Mutating an antibody Fv against a DUF2283 domain-containing protein

The target, a DUF2283 domain-containing protein from Pseudomonadota: MIEFHDSIHSVDYMIDLKDISNIERRFRSSRGSESNYDVIFTFKSGKVIEMTLSDVDVTRLSSAVENT

The starting Fv: VH: QVQLQESGPGLVKPSETLSLTCTVSGGSVSNSDYYWGWIRQPPGKGLEWIGSINPSGKTLYNPSLKSRVTISVDTSKNQFSLKMNSMTAADTAVYYCARDPILSEDLERNVPTTFFDYWGQGTLVTVSS VL: QSALTQPPSVSGAPGQRVAISCTGSSANIGVSKDVHWYQQLPRTAPKLLIYGNKYRASGVPDRFSGSQSGTSASLVITGLQPEDEADYFCQSTDLSTGSTVFGTGTKVTVL

The predicted pose of the binder on its target:
């Protein structure tokens, strides 16, 4: 279980990677040293959720995938 | 800015092992957002991906080269390396190292898709007796 | 690994439009749906031009654009400039192996 905050929609998510079939990330914008990404989760059910995440949260996501 | 620099011998004898190292500056090989790759280009020809490695040591190899290629990462030196056994004249090429940002992760196939945003300048390796 | 097919060369006069095709298969572009493009000037390393089909790398002028459909992709250069004379390579992934696949390369000549 991993918690994320979508800063654009002001929503917190709890994601279990066991429920996910695909993760796609696309650079959205940067301001100074901070970058954010559009991240698309495709669930094994076929459900799709899109979030906007900071570069720190994207790295945290990448590390979680690496450890599975 | 991230910079990559290849180092190693420019001349290798037939049947011997090529050993190259890529030194990364301005960024970290420990960053989980990236794989680190090796690509080669025979003179006047196209690009061939050799393989890539992530910080935990997970490797992906070109299937046609896999039997003789080893890629490794040394996070304490901020480097990653290529070894290629049984070199022949057909292996004469410019060898590039590159940073491979992860675009997507297929969690069912357990494979990423990546592209190559920063490249080293390349090093020519000639296989000759 | 199979290369993606590109025309060996294309040419145009300054100010014209050129297009470079990149043809793959259901084993790579048809499944991954992502194609990336690189520019290689003579005796230099390749440089990222476009990633994720259509997103330009930093500093790349907007006269470069990309698209992907089915098992193929296209790079378009509008307003062709003398400095665009280079080799161009596409790249995708075979998801069954995780293997990176490059295109055969296209030489762009500015007349």
């Amino acid at each position: 279980m991993i918690e994320f905050h979508d800063s654009i929609h002001s929503v917190d998510y709890m994601i279990d990677l066991k429920d996910i079939s695909n993760i796609e990330r696309r650079f959205r914008s940067s301001r100074g040293s901070e970058s954010n990404y559009d991240v698309i989760f495709t669930f094994k059910s076929g459900k799709v959720i899109e979030m906007t995440l900071s570069d720190v949260d994207v790295t945290r996501l990448s590390s979680a995938v690496e450890n599975t | 800015q991230v910079q990559l620099q290849e180092s190693g011998p420019g001349l290798v004898k037939p049947s011997e092992t090529l050993s190259l190292t890529c030194t990364v500056s301005g960024g970290s090989v420990s960053n989980s957002d990236y794989y680190w790759g090796w690509i080669r280009q025979p003179p006047g020809k196209g690009l061939e991906w050799i393989g890539s490695i992530n910080p935990s040591g997970k490797t992906l190899y070109n299937p046609s080269l896999k039997s003789r290629v080893t890629i490794s990462v040394d996070t304490s030196k901020n480097q990653f390396s290529l070894k290629m056994n049984s070199m022949t004249a057909a292996d004469t090429a410019v060898y590039y190292c590159a940073r491979d940002p992860i675009l997507s992760e297929d969690l069912e196939r357990n494979v990423p898709t990546t592209f190559f945003d920063y490249w080293g300048q390349g090093t020519l390796v000639t296989v000759s007796s | 690994q199979s290369a993606l097919t590109q025309p060996p060369s294309v040419s145009g006069a300054p100010g014209q439009r050129v297009a470079i095709s990149c043809t793959g298969s259901s084993a790579n572009i048809g499944v991954s749906k992502d194609v990336h493009w690189y520019q290689q000037l003579p005796r230099t390393a390749p440089k990222l031009l476009i990633y994720g089909n259509k997103y330009r790398a930093s500093g790349v002028p907007d006269r470069f654009s990309g698209s992907q459909s089915g098992t193929s992709a296209s790079l378009v250069i509008t307003g062709l400039q003398p400095e665009d004379e280079a080799d161009y390579f596409c790249q995708s992934t075979d998801l069954s192996t995780g293997s990176t696949v490059f295109g055969t390369g296209t030489k762009v000549t500015v007349l």

The site comprised a strand running from S21 to F27, nearby I20 and Y37, and a helical face bearing V58, T59, S62, S63, V65 and E66. At the start, CDR-H3 paired with the strand backbone, CDR-H1 and CDR-H2 met the helix, and CDR-L2 touched R26. Antibody residues are marked HC (heavy chain) or LC (light chain) and numbered sequentially along each chain; unmarked residues are the target's. All structures and outcomes here came from computer prediction, with nothing measured at the bench. Each round was compared with the parent, the best design up to that point.

Round 1. HC S32→Y/HC S56→D scored far below the parent. Each serine had hydrogen-bonded to E66. The tyrosine lay against S62, S63 and E66 without that bond, while the aspartate brought a negative charge close to E66, probably causing repulsion.

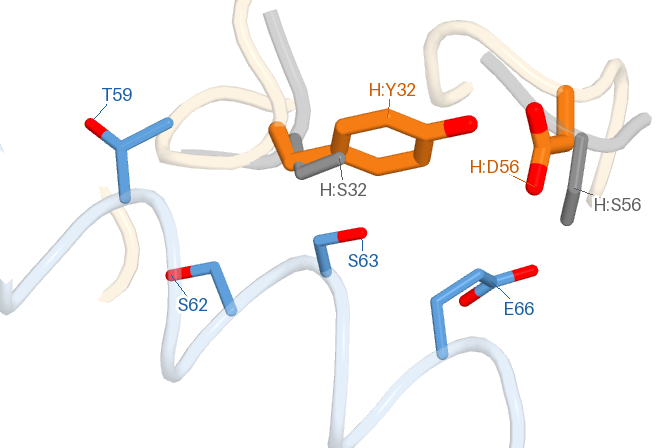
HC S32→Y/HC S56→D near S62, S63 and E66, with old side chains gray, new ones orange and target residues blue. Here and below, any dashes link polar atoms that lie close in one sampled model; a bond that most other predictions lack is treated as absent in the text.

Round 2. HC D33→H/LC Y51→S was predicted to be severely damaging. HC D33 had formed a salt bridge with R25 and hydrogen bonds to T59 and S62; histidine merely rested against R25 and V58. The LC mutation removed a faint contact with F27, and HC S32 and HC S56 loosened their hold on E66.

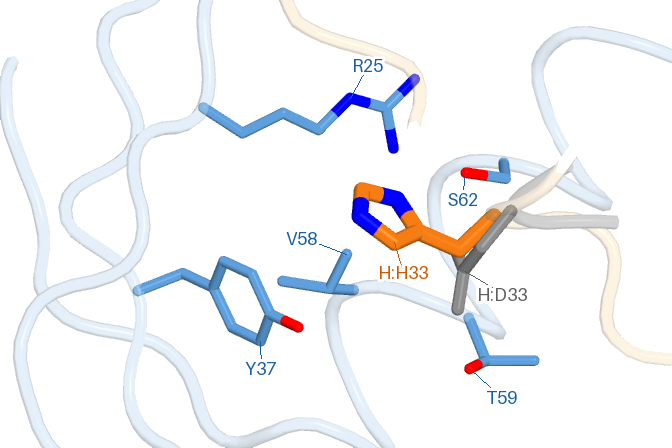
HC D33→H beside R25, V58, T59 and S62.

Round 3. HC D33→G/LC Y55→L was inferior by the score. Glycine gave up the aspartate's polar bonds and only grazed S62. Leucine still contacted R26 but could not hydrogen-bond to it as tyrosine had. Either loss could have contributed.

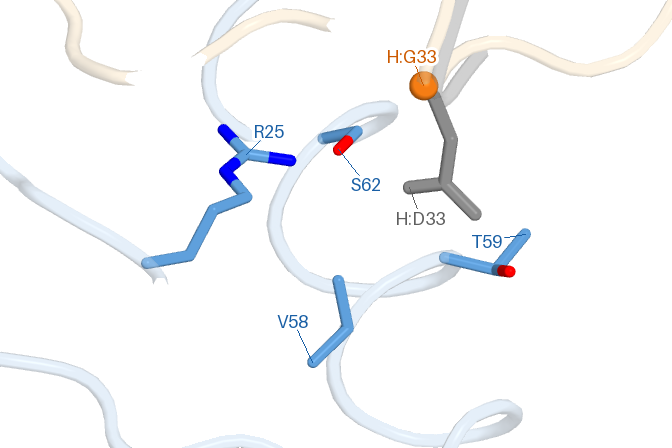
HC D33→G beside R25, T59 and S62.

Round 4. HC S32→A/HC E105→Y was less likely to bind, by the model. The tyrosine kept the main-chain pairing with I23 and the contact with V65, but forfeited the glutamate's salt bridge to R25. Alanine could not bond to E66, and HC S56 lost that residue too. New backbone bonds to R25 apparently did not compensate.

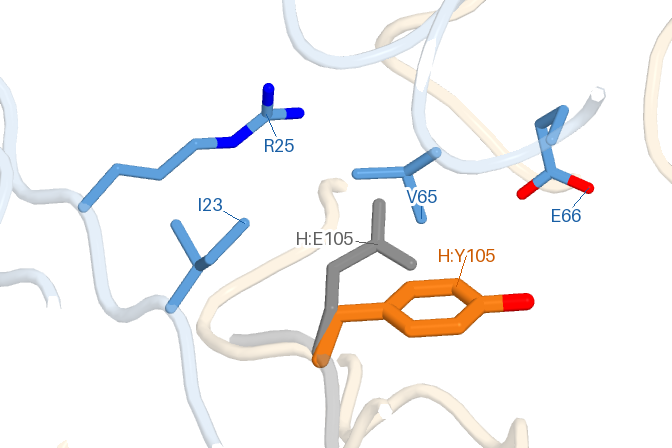
HC E105→Y near I23, R25, V65 and E66.

Round 5. HC D33→Y/HC E105→Y scored above the parent and replaced it. The salt bridges to R25 gave way to aromatic packing: HC Y33 lay against R25, Y37 and V58 and made a backbone hydrogen bond to R25, while HC Y105 met R25 and V65. HC S32 now bonded to T59 and S63, and HC Y35 to E66. Rings can stack on arginine and cover neighboring hydrophobic surface, which may explain the gain. Since HC Y105 had also appeared in round 4, its value seemed to depend on the accompanying residues.

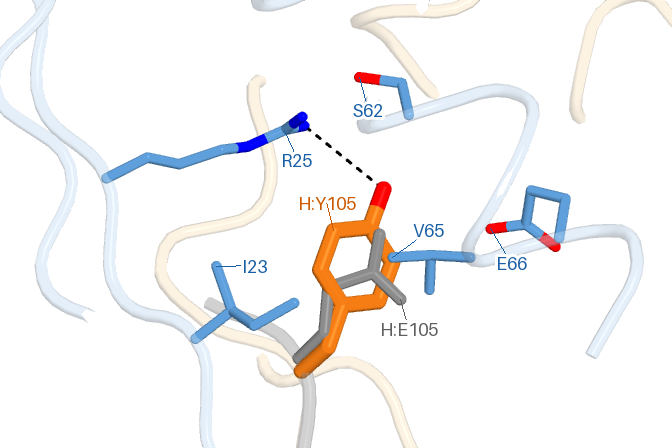
HC E105→Y among I23, R25, S62, V65 and E66.

Round 6. HC N54→K/HC I102→L was predicted to be highly damaging, and the model could not place the antibody reliably. HC N54 had only brushed E66, whereas HC I102 had lain against R25 and made a backbone bond to it. Lysine near a glutamate looks attractive on paper, but without a dependable structure the cause remained unknown.

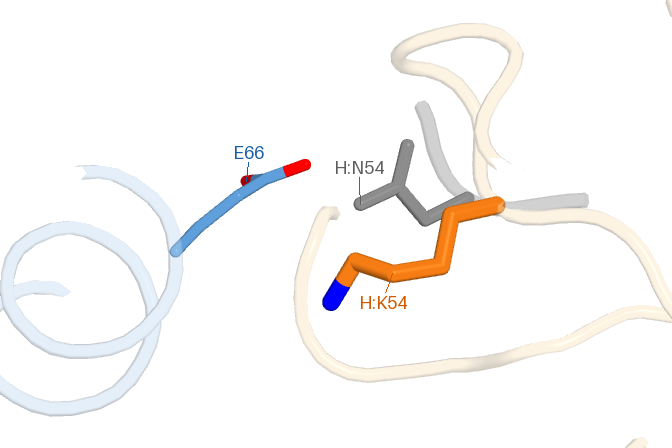
HC N54→K near E66.

Round 7. HC S32→A/HC P101→W scored below the parent. Tryptophan reached R25 and Y37 and bonded to the R25 backbone. Alanine, however, lost the serine's bonds to T59 and S63, and HC Y35 and HC K58 let go of E66. The added packing probably did not repay the weaker hold on the helix.

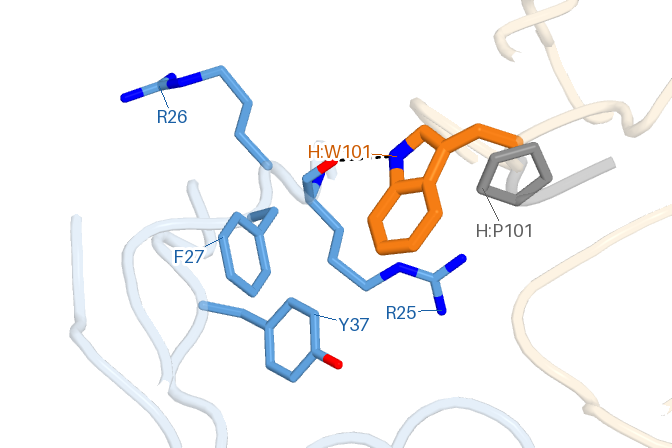
HC P101→W beside R25, F27 and Y37.

Round 8. HC L103→I/LC Y55→L proved greatly inferior by the score. Isoleucine preserved the main-chain pairing with R25, but the LC leucine scarcely reached R26, which the tyrosine had packed against. The backbone bond from HC P101 to R25 also disappeared, so even the conservative HC mutation may have disturbed the loop.

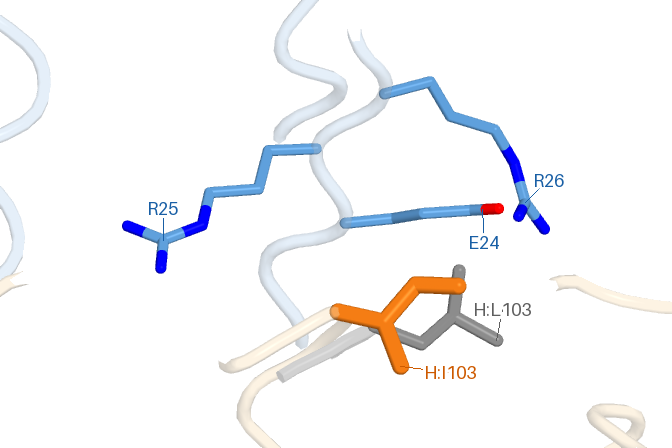
HC L103→I beside E24, R25 and R26.

Round 9. HC P101→N/HC Y105→I was much less likely to bind, by the model. Asparagine lost the proline's backbone bond to R25. Isoleucine retained I23 and V65 but no longer covered R25, consistent with a preference for a broad ring there. HC S32 and HC Y35 also lost their bonds to the helix.

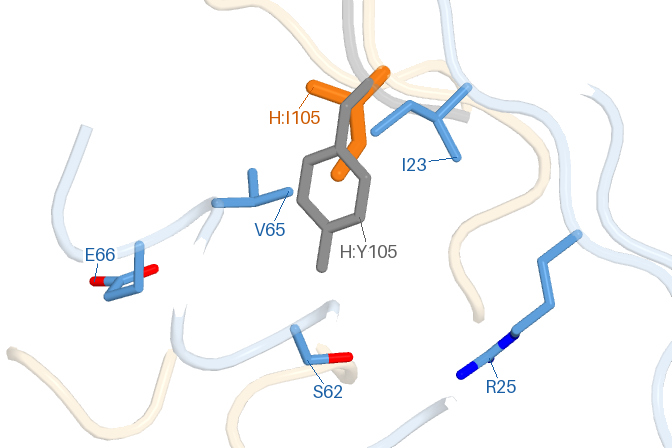
HC Y105→I near I23, R25 and V65.

Round 10. HC Y105→W/HC E108→N fell far below the parent's score. Tryptophan extended the tyrosine's packing to I23, L61 and S62 and hydrogen-bonded to E66, while asparagine touched S21 as glutamate had. The HC S32 bond to T59 and the HC P101 bond to R25 were lost, and LC D34 approached the like-charged E24. These shifts did not clearly explain so large a drop.

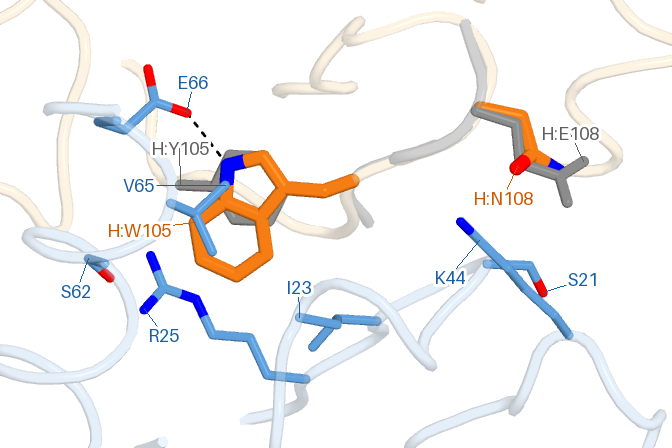
HC Y105→W/HC E108→N near S21, I23, R25, S62, V65 and E66.

Round 11. For HC I102→V/HC L107→E, the prediction was severe damage, with no trustworthy binding arrangement. HC L107 had nestled against I20, S21 and I23 while pairing with the S21 backbone. A charge on this largely hydrophobic patch was a plausible cause, though shortening HC I102 beside R25 could also have mattered.

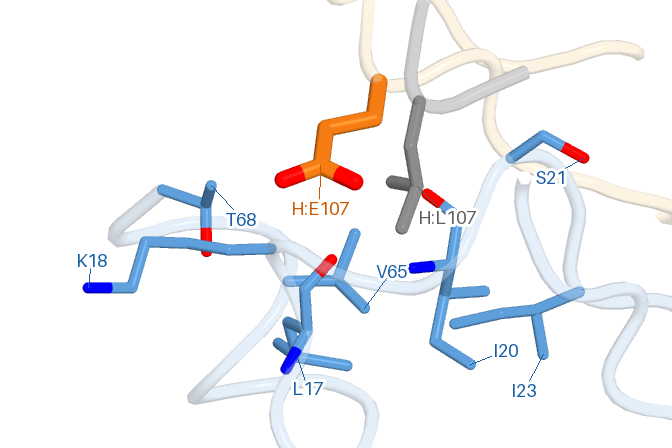
HC L107→E, laid onto the parent's pose, near L17, I20, S21, I23 and V65.

Round 12. HC Y35→F/LC Y55→L was markedly inferior by the score. Phenylalanine lacked the hydroxyl that had bonded to E66, leucine lost R26, and neither kept a stable target contact. The salt bridge from HC K58 to E66 vanished too, suggesting that the polar contacts around E66 supported one another.

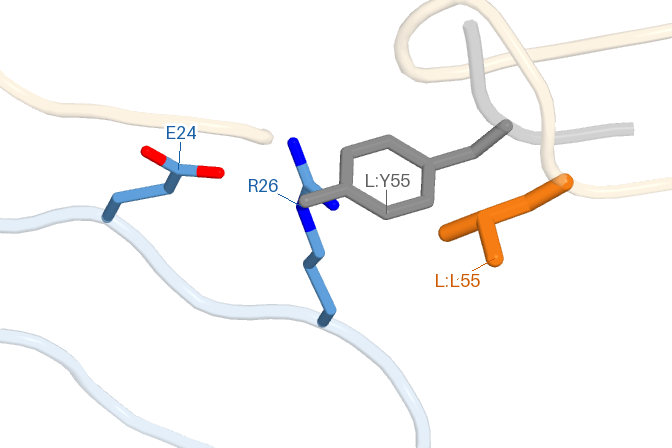
LC Y55→L near E24 and R26.

Round 13. By the model, HC S32→A/HC Y33→N was far less likely to bind. Asparagine hydrogen-bonded to R25, T59 and S62 but lacked the ring's contact with Y37, and alanine only skimmed the helix to which serine had bonded. The new polar contacts seemed a poor exchange for those lost.

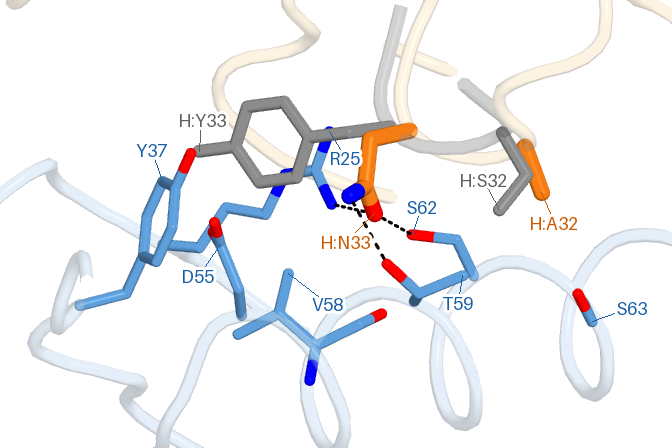
HC S32→A/HC Y33→N among R25, Y37, V58, T59, S62 and S63.

Round 14. HC S104→L/LC Y55→E scored far below the parent. Leucine contacted N22, where serine had contacted E24. Glutamate made only a glancing contact with R26 despite their opposite charges, and HC S32 and HC Y35 lost their bonds to the helix. The bulkier residue in CDR-H3 may have shifted the fit.

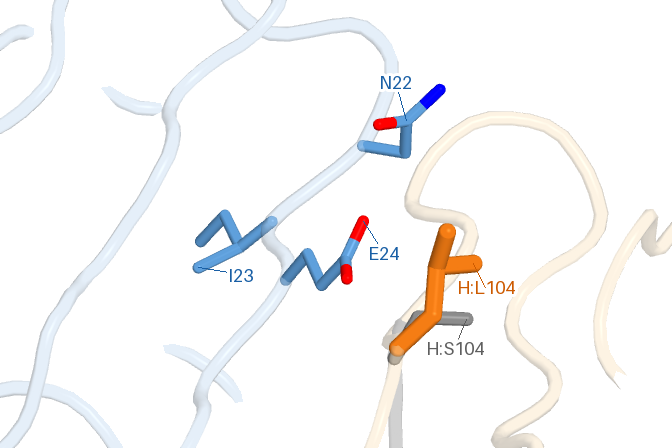
HC S104→L beside N22, I23 and E24.

Round 15. HC P101→I/HC Y105→W was predicted to be advantageous and became the parent. Isoleucine made no lasting target contact, giving up the proline's bond to R25. Tryptophan kept the I23 pairing, pressed against I23, R25, S62 and V65, and added a backbone bond to N22 and a hydrogen bond to E66. It had made similar contacts in round 10, so the ring alone could not take the credit. HC I101 may have helped the loop accommodate it, or retaining HC E108 may have mattered.

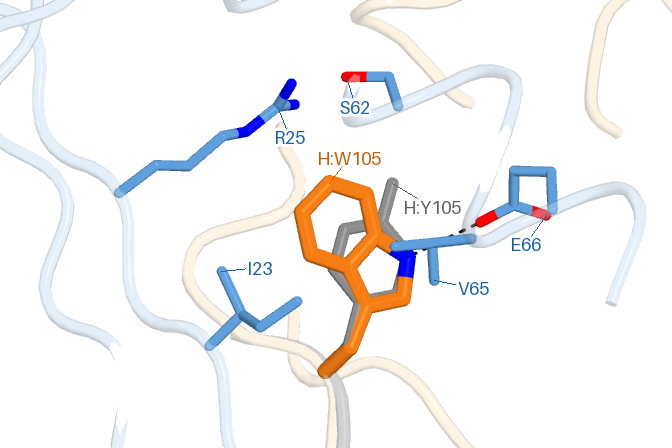
HC Y105→W among I23, R25, S62, V65 and E66.

Round 16. HC Y33→F/HC S104→G was greatly inferior by the score. Phenylalanine reproduced the tyrosine's contacts, whereas glycine largely lost E24, and neighboring HC W105 lost its N22 bond and R25 packing. Added loop flexibility was a plausible cause, although a role for the missing tyrosine hydroxyl could not be excluded.

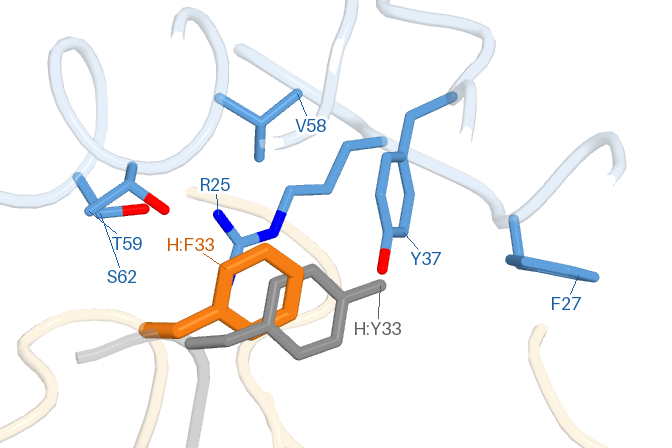
HC Y33→F beside R25, Y37 and V58.

Round 17. HC L107→Q/HC E108→K was much less likely to bind, by the model, which found no reliable placement. The mutations removed the leucine from I20 and I23 and reversed the charge beside S21. As in round 11, a polar residue may have suited the hydrophobic patch poorly, but its effect was not isolated.

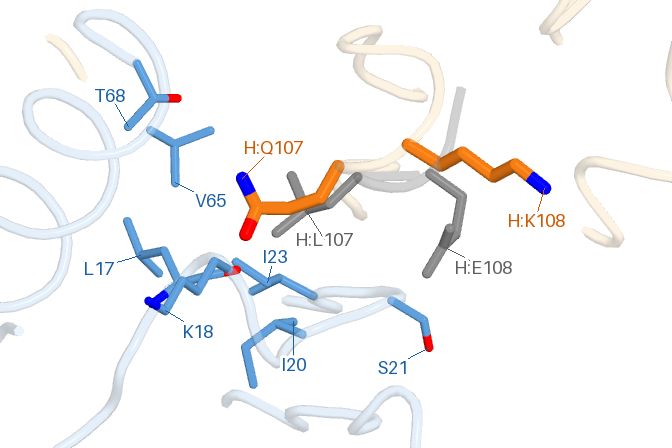
HC L107→Q/HC E108→K near L17, I20, S21, I23 and V65.

The best design came from round 15. It carried HC D33→Y/HC P101→I/HC E105→W relative to the start, scored above the starting Fv, and had a confidently predicted interface.

Its sequences: VH: QVQLQESGPGLVKPSETLSLTCTVSGGSVSNSYYYWGWIRQPPGKGLEWIGSINPSGKTLYNPSLKSRVTISVDTSKNQFSLKMNSMTAADTAVYYCARDIILSWDLERNVPTTFFDYWGQGTLVTVSS VL: QSALTQPPSVSGAPGQRVAISCTGSSANIGVSKDVHWYQQLPRTAPKLLIYGNKYRASGVPDRFSGSQSGTSASLVITGLQPEDEADYFCQSTDLSTGSTVFGTGTKVTVL

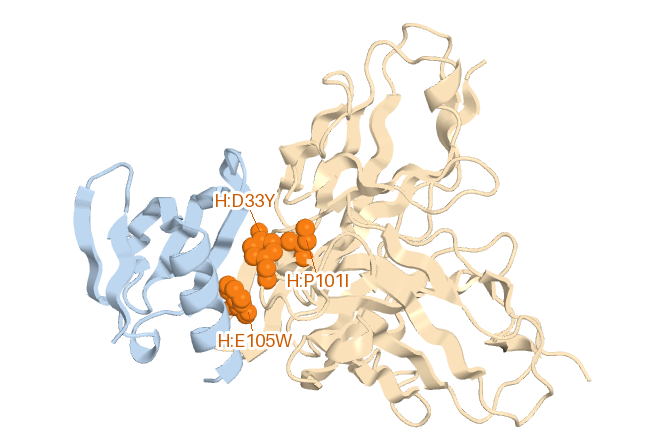
The final complex, with the target pale blue, the antibody pale orange and side chains differing from the start shown as orange spheres.

The predictions favored a CDR-H3 whose main chain paired with S21, I23 and R25 through HC L107, HC W105 and HC L103. Around that pairing, they favored aromatic side chains: tyrosine at HC 33 against R25, Y37 and V58, and tryptophan at HC 105 between strand and helix, accompanied by HC I101 and HC E108. The best design also kept a hydrophobic leucine at HC 107 against I20 and I23, a small serine at HC 104 beside E24, and tyrosine at LC 55 against R26. E66 was met by hydrogen-bond donors and a positive charge, from HC Y35, HC N54, HC W105 and HC K58.

The predictions disfavored designs with an acid beside E66, a polar residue at HC 107, or replacements for HC S32, HC S104 or LC Y55, and even conservative mutations at HC 102 and HC 103 appeared only in designs that scored far lower. Because mutations always came in pairs, these preferences were inferences about combinations, and additional contacts alone did not ensure a better prediction.